# A nanobody against a Ktedonobacterales monooxygenase, mutation by mutation

The nanobody in this run covers a helical surface of the antibiotic biosynthesis monooxygenase from Ktedonobacterales, where exposed leucines and a methionine lie among glutamines and charged side chains. The target sequence may represent just one domain of the protein. All structures and outcomes here are computational: each effect on binding comes from scoring a predicted interface, not from an experiment.

Target sequence: MIIVVFKHRPRAGVNLQEYDQFIKDLYLLGKQIPGFLSVSEYSAENGDRVAIEHFATMQALEQWRAFPEHIRMIQLGWERFYGSYTAQVCTTVSSVSWSVDSPVVKEEKG

Starting nanobody: DVQLQASGGGSVQAGGSLRLSCVASQNVEDMIIIGWYRQVPGSQRERVALILGDKLNYAGSVEGRFTISRDNAKNSIYLQMNNLKPEDSAVYYCRALYYANYWGQGTQVTVSS

Here is the predicted structure of the unmutated complex.
Amino acid sequence: MIIVVFKHRPRAGVNLQEYDQFIKDLYLLGKQIPGFLSVSEYSAENGDRVAIEHFATMQALEQWRAFPEHIRMIQLGWERFYGSYTAQVCTTVSSVSWSVDSPVVKEEKG
Amino acid sequence: DVQLQASGGGSVQAGGSLRLSCVASQNVEDMIIIGWYRQVPGSQRERVALILGDKLNYAGSVEGRFTISRDNAKNSIYLQMNNLKPEDSAVYYCRALYYANYWGQGTQVTVSS
């Protein structure tokens, strides 16, 4: 499993509703890629945003990177929307999960 | 700048059909995203059906009943709405993403039980 940590910040003065729609559109496009498993989006009070993207394989991430509409969205982000961003490509070493609805710690490797 | 002109709304009984049209002032095949949203008063606009490059995307509530299509020669998209339900009543907007977001003026669809 490949995880992408996409940290991004809206450009100063951008209309935040348009920014939110831009990010929503980005991930509507991403979901068309076979092996794009999920995305979770988070906002901090200081205006920073984080998306956690899960891909089944590195090949799926490479297909997303090569997707023409994604490339056009990147260019639009540079032109109008992003103030800054970083994208870190990671692999899972291990995971631990717990839920009040099923209070058993689940551990996975890999 | 892209101008979008939507039409084809109206009143219909439940189970009926309507076809919406949207004419664009630019080539629809060049849009990153083009398609239909709808809005009930007091709610946010919601996605109905989109063309995403060469892929089609439908909201779960309309899948199997609505069909989006594109006619590049006429710079138009269409939404065929079959088996309409009262909950489909809304103002329907066509939307395009090119260098910016462009919205049509909307067309009212009213489905009576």
């Amino acid at each position: 499993m490949i995880i992408v940590v996409f940290k991004h910040r809206p450009r100063a003065g951008v209309n935040l509703q348009e920014y939110d729609q831009f990010i929503k559109d980005l991930y509507l496009l991403g979901k068309q890629i076979p092996g794009f498993l999920s995305v979770s989006e988070y906002s901090a009070e200081n205006g920073d945003r984080v998306a956690i993207e899960h891909f089944a394989t590195m090949q799926a991430l490479e297909q997303w990177r090569a997707f023409p509409e994604h490339i056009r969205m990147i260019q639009l982000g540079w032109e109008r929307f992003y103030g800054s961003y970083t994208a870190q490509v990671c692999t899972t070493v291990s995971s631990v999960s717990w839920s009040v609805d099923s209070p058993v710690v689940k551990e996975e490797k890999g | 700048d892209v101008q979008l002109q939507a039409s084809g709304g109206g009143s219909v009984q439940a189970g009926g059909s309507l076809r919406l049209s949207c004419v664009a002032s630019q080539n629809v095949e060049d849009m990153i995203i083009i398609g239909w949203y709808r809005q009930v008063p007091g709610s946010q606009r919601e996605r109905v059906a989109l063309i995403l490059g060469d892929k089609l995307n439908y909201a779960g509530s309309v899948e199997g009943r609505f069909t989006i299509s594109r006619d590049n020669a006429k710079n138009s998209i269409y939404l065929q709405m079959n088996n309409l339900k009262p909950e489909d009543s809304a103002v329907y907007y066509c939307r395009a993403l090119y260098y910016a977001n462009y919205w049509g003026q909307g067309t009212q669809v009213t489905v009576s039980s």

Residues are numbered sequentially along each chain, not by an antibody scheme. At the start, the binder's CDR1 reaches target D25, L29, E69, R72 and M73, while CDR2 lies against target L28, L29 and Q32. CDR3 meets target Q21, D25, M73, L76 and R80, and the binder's framework residue R47 rests on target L28.

Each variant is built on the best design so far, called the template, and compared with it. All mutations are in the binder.

## Variant 1: R95→S

Binder R95, in CDR3, lies against target Q21 and forms a salt bridge with target D25. With serine in its place, the design scores far below the template.

The model finds no reliable binding pose. Serine is short and uncharged, so it probably cannot reach across to the target as arginine does. R95 stays.

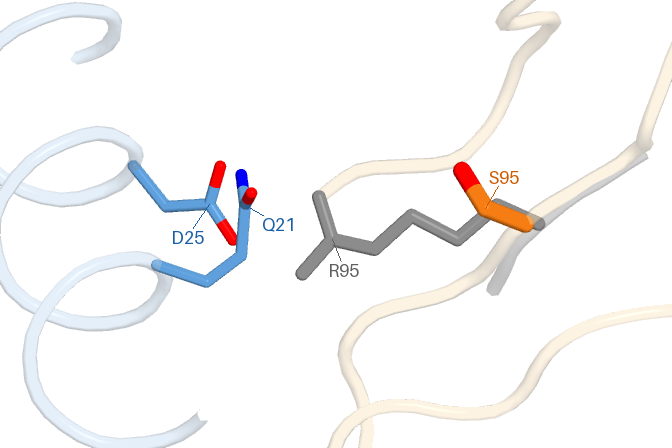
R95→S near target Q21 and D25, with the old side chain in gray, the new one in orange and target residues in blue. Each close-up shows one of several predicted models, with close polar atoms joined by dashes; the text follows the consensus of the predictions, so the two can differ.

## Variant 2: L52→K

In CDR2, binder L52 nestles against target L28, L29 and Q32. The lysine variant is predicted to bind much more weakly and is dropped.

Its position on the target is uncertain, so no new contacts can be trusted. A likely cause is the cost of placing a charged amine beside the target's leucines, where it would lose water without gaining a partner.

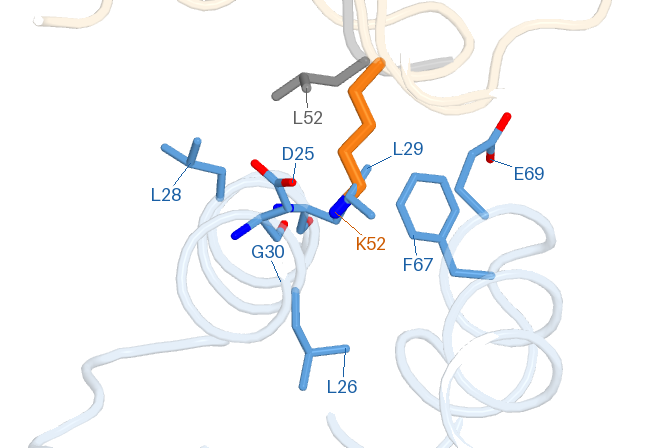
L52→K, superimposed on the template's pose, among target residues including D25, L28, L29 and E69.

## Variant 3: I32→N

Binder I32, in CDR1, fits against target E69, R72 and M73. Changing it to asparagine is predicted to destabilize the complex severely.

No dependable arrangement of the two chains emerges. Methionine and the carbon stems of glutamate and arginine can form a nonpolar seat, which plausibly suits isoleucine better than an amide. The template keeps I32.

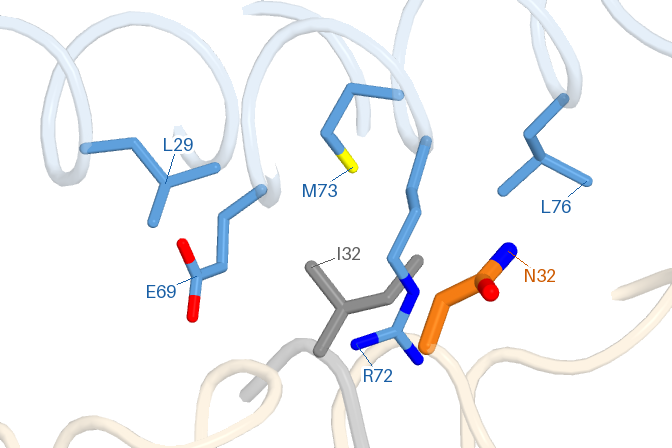
I32→N with target L29, E69, R72, M73 and L76.

## Variant 4: A100→D

Binder A100, in CDR3, only grazes target R80. An aspartate here scores about level with the template, and alanine is retained.

D100 does form a salt bridge with target R80. An ion pair at the edge of an interface competes with water, which may explain why a sensible-looking contact brings no net gain.

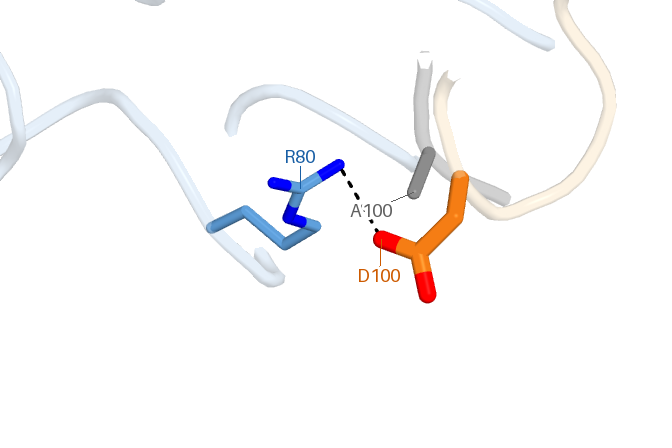
A100→D beside target R80.

## Variant 5: G53→S + K55→Q

Both positions belong to CDR2, where binder G53 brushes target E69 and binder K55 leans on target Q32. The double mutant is a poorer predicted binder and is set aside.

S53 now contacts target F67 and E69, with a hydrogen bond to the latter, and Q55 still meets target Q32. However, binder I33 and L52 both lose their packing on target L29. The new polar contact may come at the expense of more valuable hydrophobic ones, though neither mutation can be blamed individually.

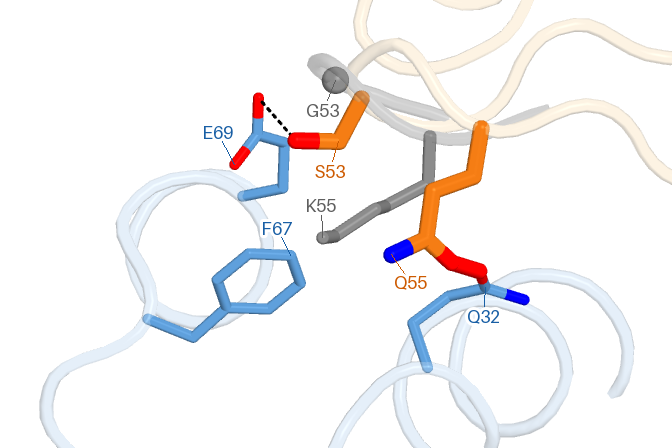
G53→S + K55→Q with target Q32, F67 and E69.

## Variant 6: I33→R

Binder I33, in CDR1, sits on target D25 and L29. By the model, the arginine variant is far less likely to bind.

It has no credible docked structure. Arginine could in principle pair with target D25, but it probably makes a poor neighbor for target L29 and brings another positive charge near binder R95. Isoleucine remains.

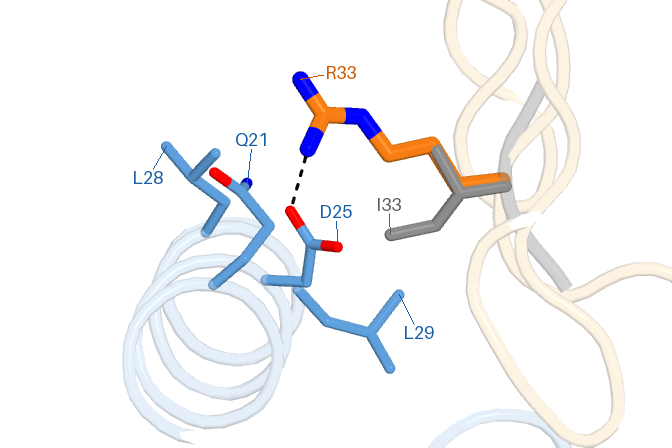
I33→R near target Q21, D25, L28 and L29.

## Variant 7: R95→H

Histidine now replaces the binder arginine that contacts target Q21 and pairs with target D25. The result scores below the template by a large margin and is discarded.

As with serine, the pose is unresolved. Histidine is shorter than arginine and mostly neutral at physiological pH, so it may be unable to engage target D25 from this position.

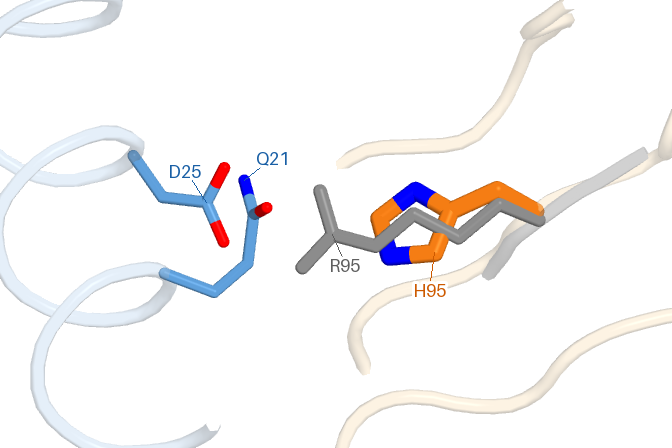
R95→H, overlaid on the template's pose, with target Q21 and D25.

## Variant 8: L52→S

Serine takes the place of the binder leucine that covers target L28, L29 and Q32. This variant is predicted to bind more weakly, so L52 stays.

S52 makes only glancing contact with target L29, Q32 and E69. Nearby, the backbone of binder G53 gains a hydrogen bond to target E69, and binder N57 settles on target L28, apparently without making up the loss. Taken with lysine, this suggests that the site needs nonpolar bulk and tolerates a small polar group better than a long charged one.

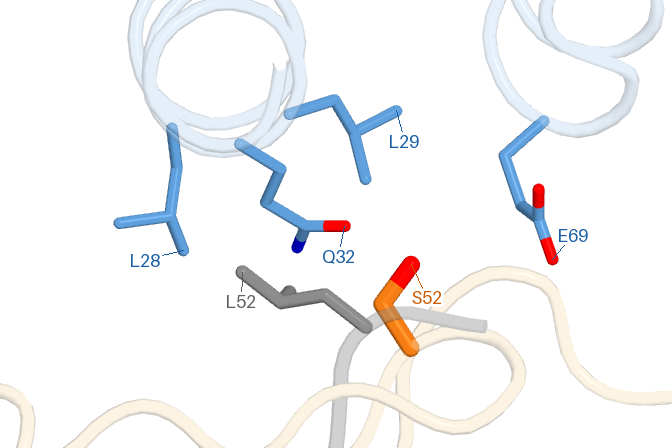
L52→S with target L28, L29, Q32 and E69.

## Variant 9: I32→Q

Glutamine is substituted for binder I32, which rests against target E69, R72 and M73. The variant is a much poorer predicted binder and is not kept.

Again the model cannot place the nanobody with confidence. Since the longer amide fares like asparagine, the problem is more likely polarity or the loss of a branched shape than reach.

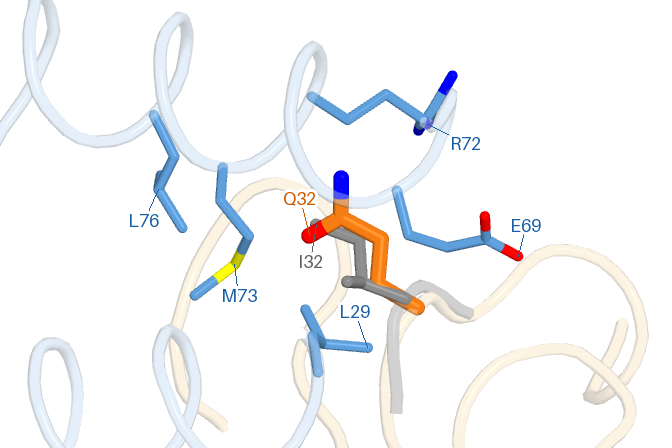
I32→Q surrounded by target L29, E69, R72, M73 and L76.

## Variant 10: Y98→L

Binder Y98, in CDR3, makes only faint contact with target R72 and L76. Leucine here is predicted to stabilize the complex, and this variant becomes the template.

L98 touches the same target residues just as lightly, so the contacts do not explain the gain. A smaller side chain may let the loop sit more comfortably.

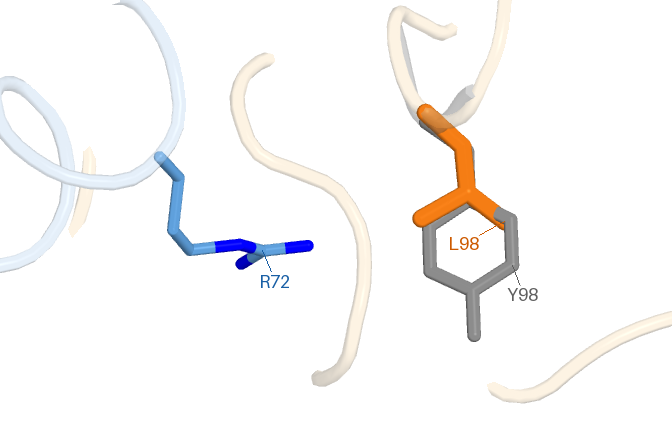
Y98→L near target R72.

## Variant 11: Y99→D

Binder Y99 hydrogen-bonds to target R80 through its backbone. With aspartate at this CDR3 position, the design scores above the template, and D99 is carried forward with L98.

The backbone bond persists and no new contact appears. A negative charge near the target's arginines might help at a distance, but A100→D gives no gain next door, so the cause remains uncertain.

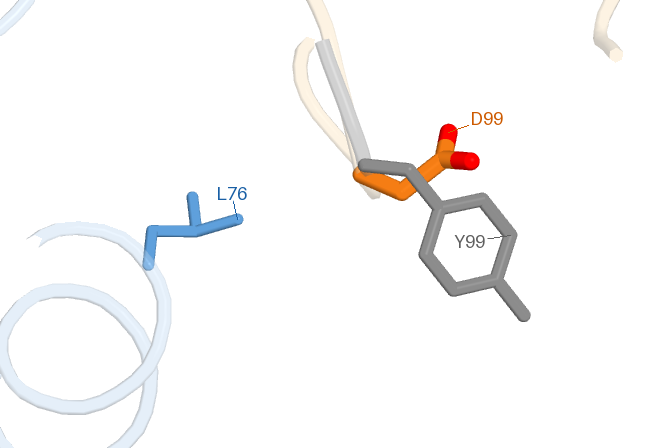
Y99→D near target L76.

## Variant 12: L98→I

Binder L98, which skims target R72 and L76, is exchanged for its isomer. Predicted binding is essentially unchanged, and the template keeps leucine.

I98 has the same marginal contacts. With so little of the side chain against the target, the position of its branch seems to matter little.

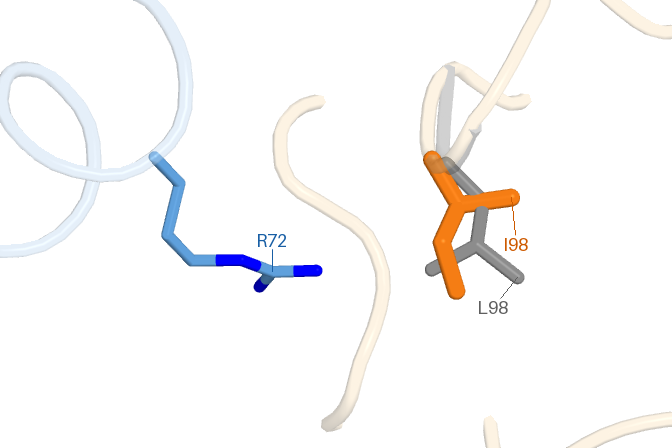
L98→I near target R72.

## Variant 13: R95→Y + N101→Q

In CDR3, binder R95 contacts target Q21 and forms the salt bridge to target D25, while binder N101 is only loosely in touch with those residues. Together, the mutations are predicted to make the nanobody bind more tightly, and both enter the template.

Y95 lies against target Q21 and D25 and hydrogen-bonds to D25. Q101 packs against target E18 and Q21 and hydrogen-bonds to the backbone of E18. Binder Y37, in the framework, gains a hydrogen bond to target Q21. Meanwhile, binder K55 loosens from target Q32, and binder D99 loses its backbone bond to target R80.

The salt bridge is therefore dispensable in this setting. Tyrosine probably preserves the reach of arginine while glutamine extends the interface along the helix, but the credit cannot be divided between them.

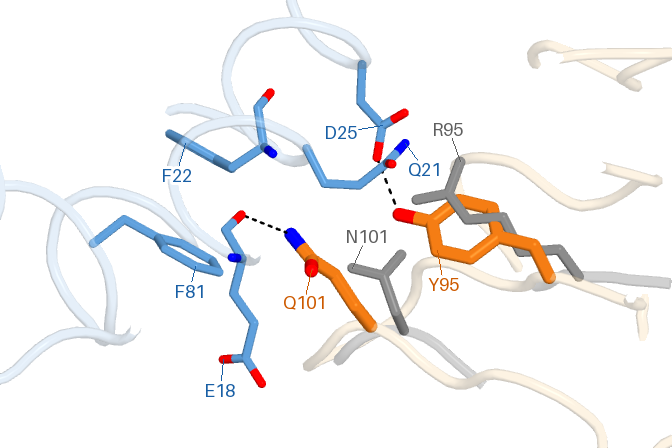
R95→Y + N101→Q with target E18, Q21, F22, D25 and F81.

## Variant 14: L97→F

Binder L97, in CDR3, sits between target D25, M73 and L76. Phenylalanine makes the design less likely to bind, by the model, and L97 is retained.

F97 keeps target M73 and L76 and reaches target F22, but gives up target D25. Binder I32 gains contact with target L29, and binder D99 recovers its backbone bond to target R80. These additions do not account for the decline; perhaps the rigid ring fits the space less well than leucine.

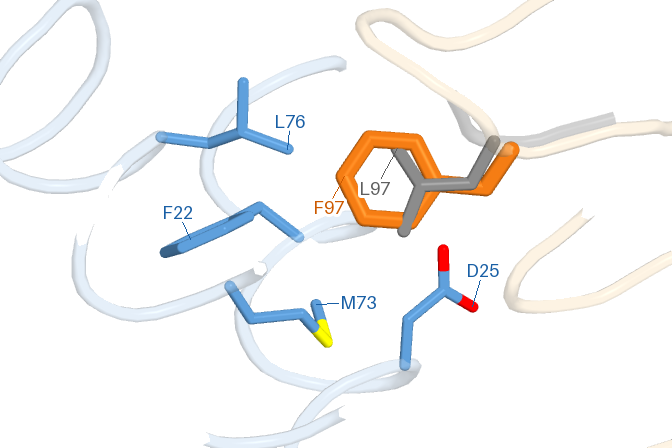
L97→F among target F22, D25, M73 and L76.

## Variant 15: D30→N

Binder D30, in CDR1, uses its backbone to hydrogen-bond to target R72. The asparagine variant scores on a par with the template and is not adopted.

N30 makes the same bond. Because the contact comes from the main chain, the side chain's charge appears unimportant.

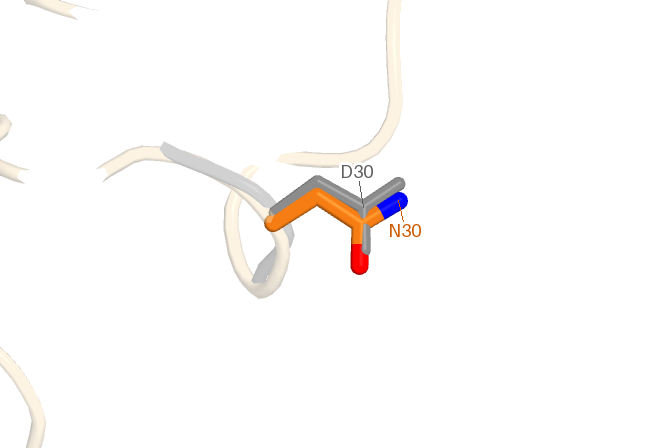
D30→N, with no target residue near enough to be drawn.

## Variant 16: D30→T

Threonine is tried at the same binder position, whose backbone bonds to target R72. It leaves predicted binding about where it was, and D30 stays.

The bond survives with T30 as well, suggesting that this position tolerates a change in shape as readily as a change in charge.

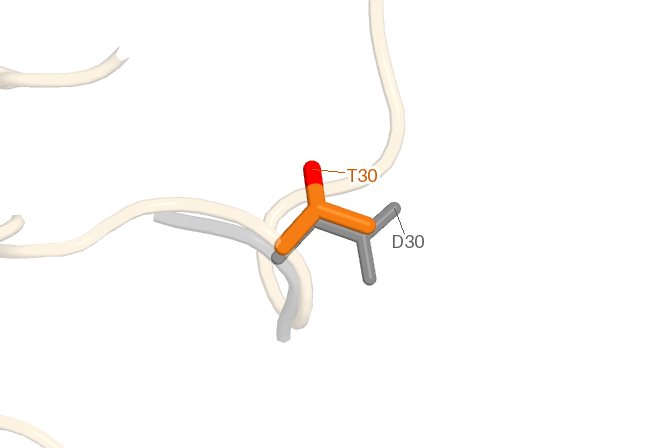
D30→T, with no target residue within drawing range.

## Variant 17: K55→T + Y95→N

Binder K55 now only brushes target Q32, whereas binder Y95 lies on target Q21 and D25 and hydrogen-bonds to D25. This pair of mutations is predicted to destabilize the complex greatly and is rejected.

T55 contacts and hydrogen-bonds to target Q32. N95 bonds to target Q21 but no longer reaches target D25, and binder L97 also loses D25. The mutations are not separated here, although the earlier serine and histidine results point toward the shorter side chain at 95.

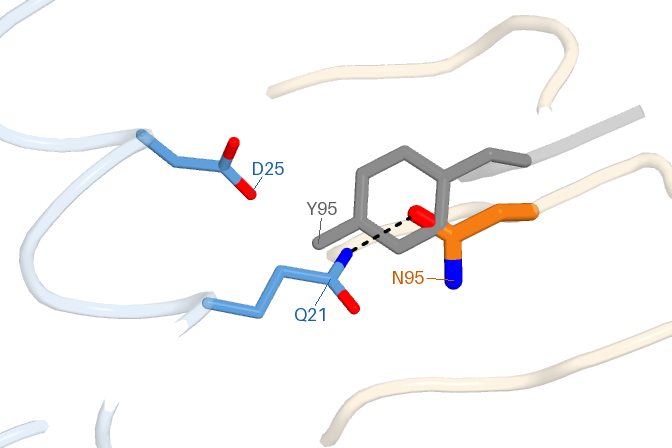
Y95→N with target Q21 and D25.

## Variant 18: Q101→K

Binder Q101 rests on target E18 and Q21 and hydrogen-bonds to the backbone of E18. With lysine, the design falls far below the template in score, so glutamine stays.

K101 keeps those contacts. Binder K55 returns to target Q32 and binder D99 regains its bond to target R80, while binder Y95 loses its packing on target Q21. These shifts hardly explain so large a drop. Lysine forms no salt bridge with target E18, so its charge may be partly buried without compensation.

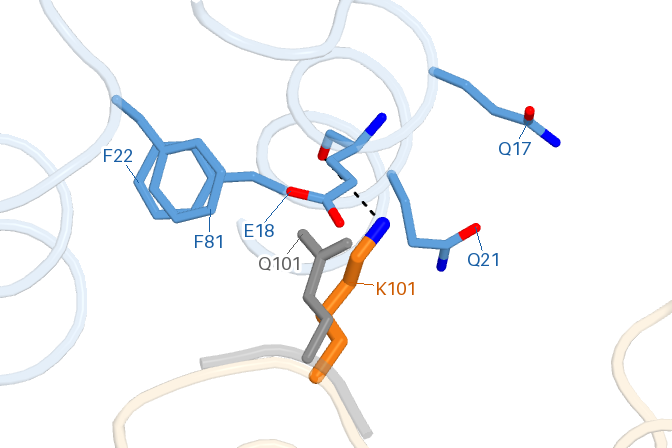
Q101→K with target Q17, E18, Q21, F22 and F81.

## Variant 19: Y95→D + L98→I

Binder Y95 engages target Q21 and D25, and binder L98 lightly touches target R72 and L76. The double mutant is predicted to bind far more weakly, and the template is unchanged.

D95 has no consistent contact with the target, while I98 remains peripheral. Binder L97 loses target D25, although binder D99 regains its backbone bond to target R80. L98→I alone was neutral on an earlier template, which makes aspartate the likely cause: it is short and would be repelled by target D25.

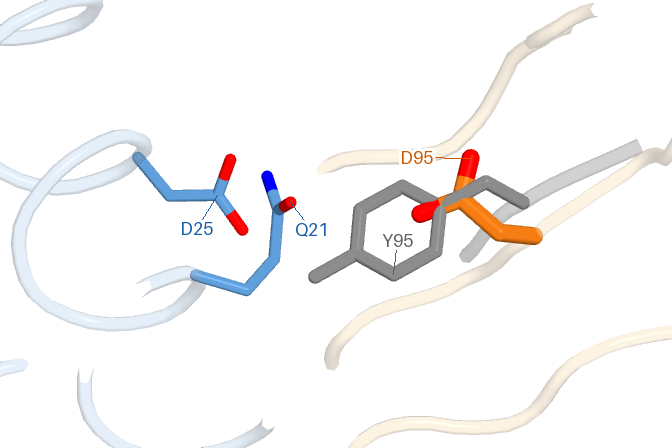
Y95→D near target Q21 and D25.

## The resulting design

The best design is variant 13, which differs from the start by R95→Y + Y98→L + Y99→D + N101→Q. It scores far above the starting nanobody, and its interface is modelled with confidence.

Final sequence: DVQLQASGGGSVQAGGSLRLSCVASQNVEDMIIIGWYRQVPGSQRERVALILGDKLNYAGSVEGRFTISRDNAKNSIYLQMNNLKPEDSAVYYCYALLDAQYWGQGTQVTVSS

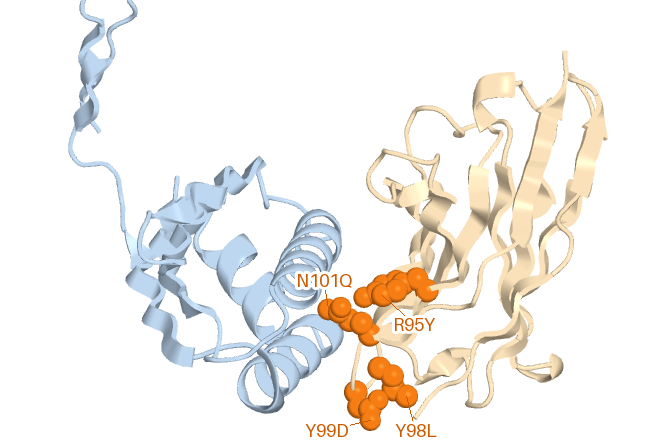
The whole final complex, with the target in pale blue, the binder in pale orange and the side chains that differ from the start as orange spheres.

## What this target wants from a binder

The predictions favor aliphatic side chains at the heart of the interface: binder I32 against target E69, R72 and M73, I33 against target D25 and L29, L52 against target L28, L29 and Q32, and L97 against target D25, M73 and L76. The polar or charged replacements tried at 32, 33 and 52 all lower predicted binding, as does the larger phenylalanine at 97.

At binder position 95, they favor a long side chain that reaches target Q21 and donates a hydrogen bond to target D25. Arginine serves, and tyrosine together with a neutral glutamine at 101, reaching target E18, scores better. Shorter residues at 95 and lysine at 101 are best avoided. The framework contributes binder Y37 at target Q21 and R47 at target L28, though neither is varied.

The edges are more forgiving. Binder position 30 works through its backbone and accepts aspartate, asparagine or threonine. The model prefers leucine or isoleucine at 98 and aspartate at 99 to the original tyrosines, for reasons the contacts leave open. An added salt bridge or hydrogen bond at the rim is no guarantee of better predicted binding, especially when packing on the target's leucines is lost along the way.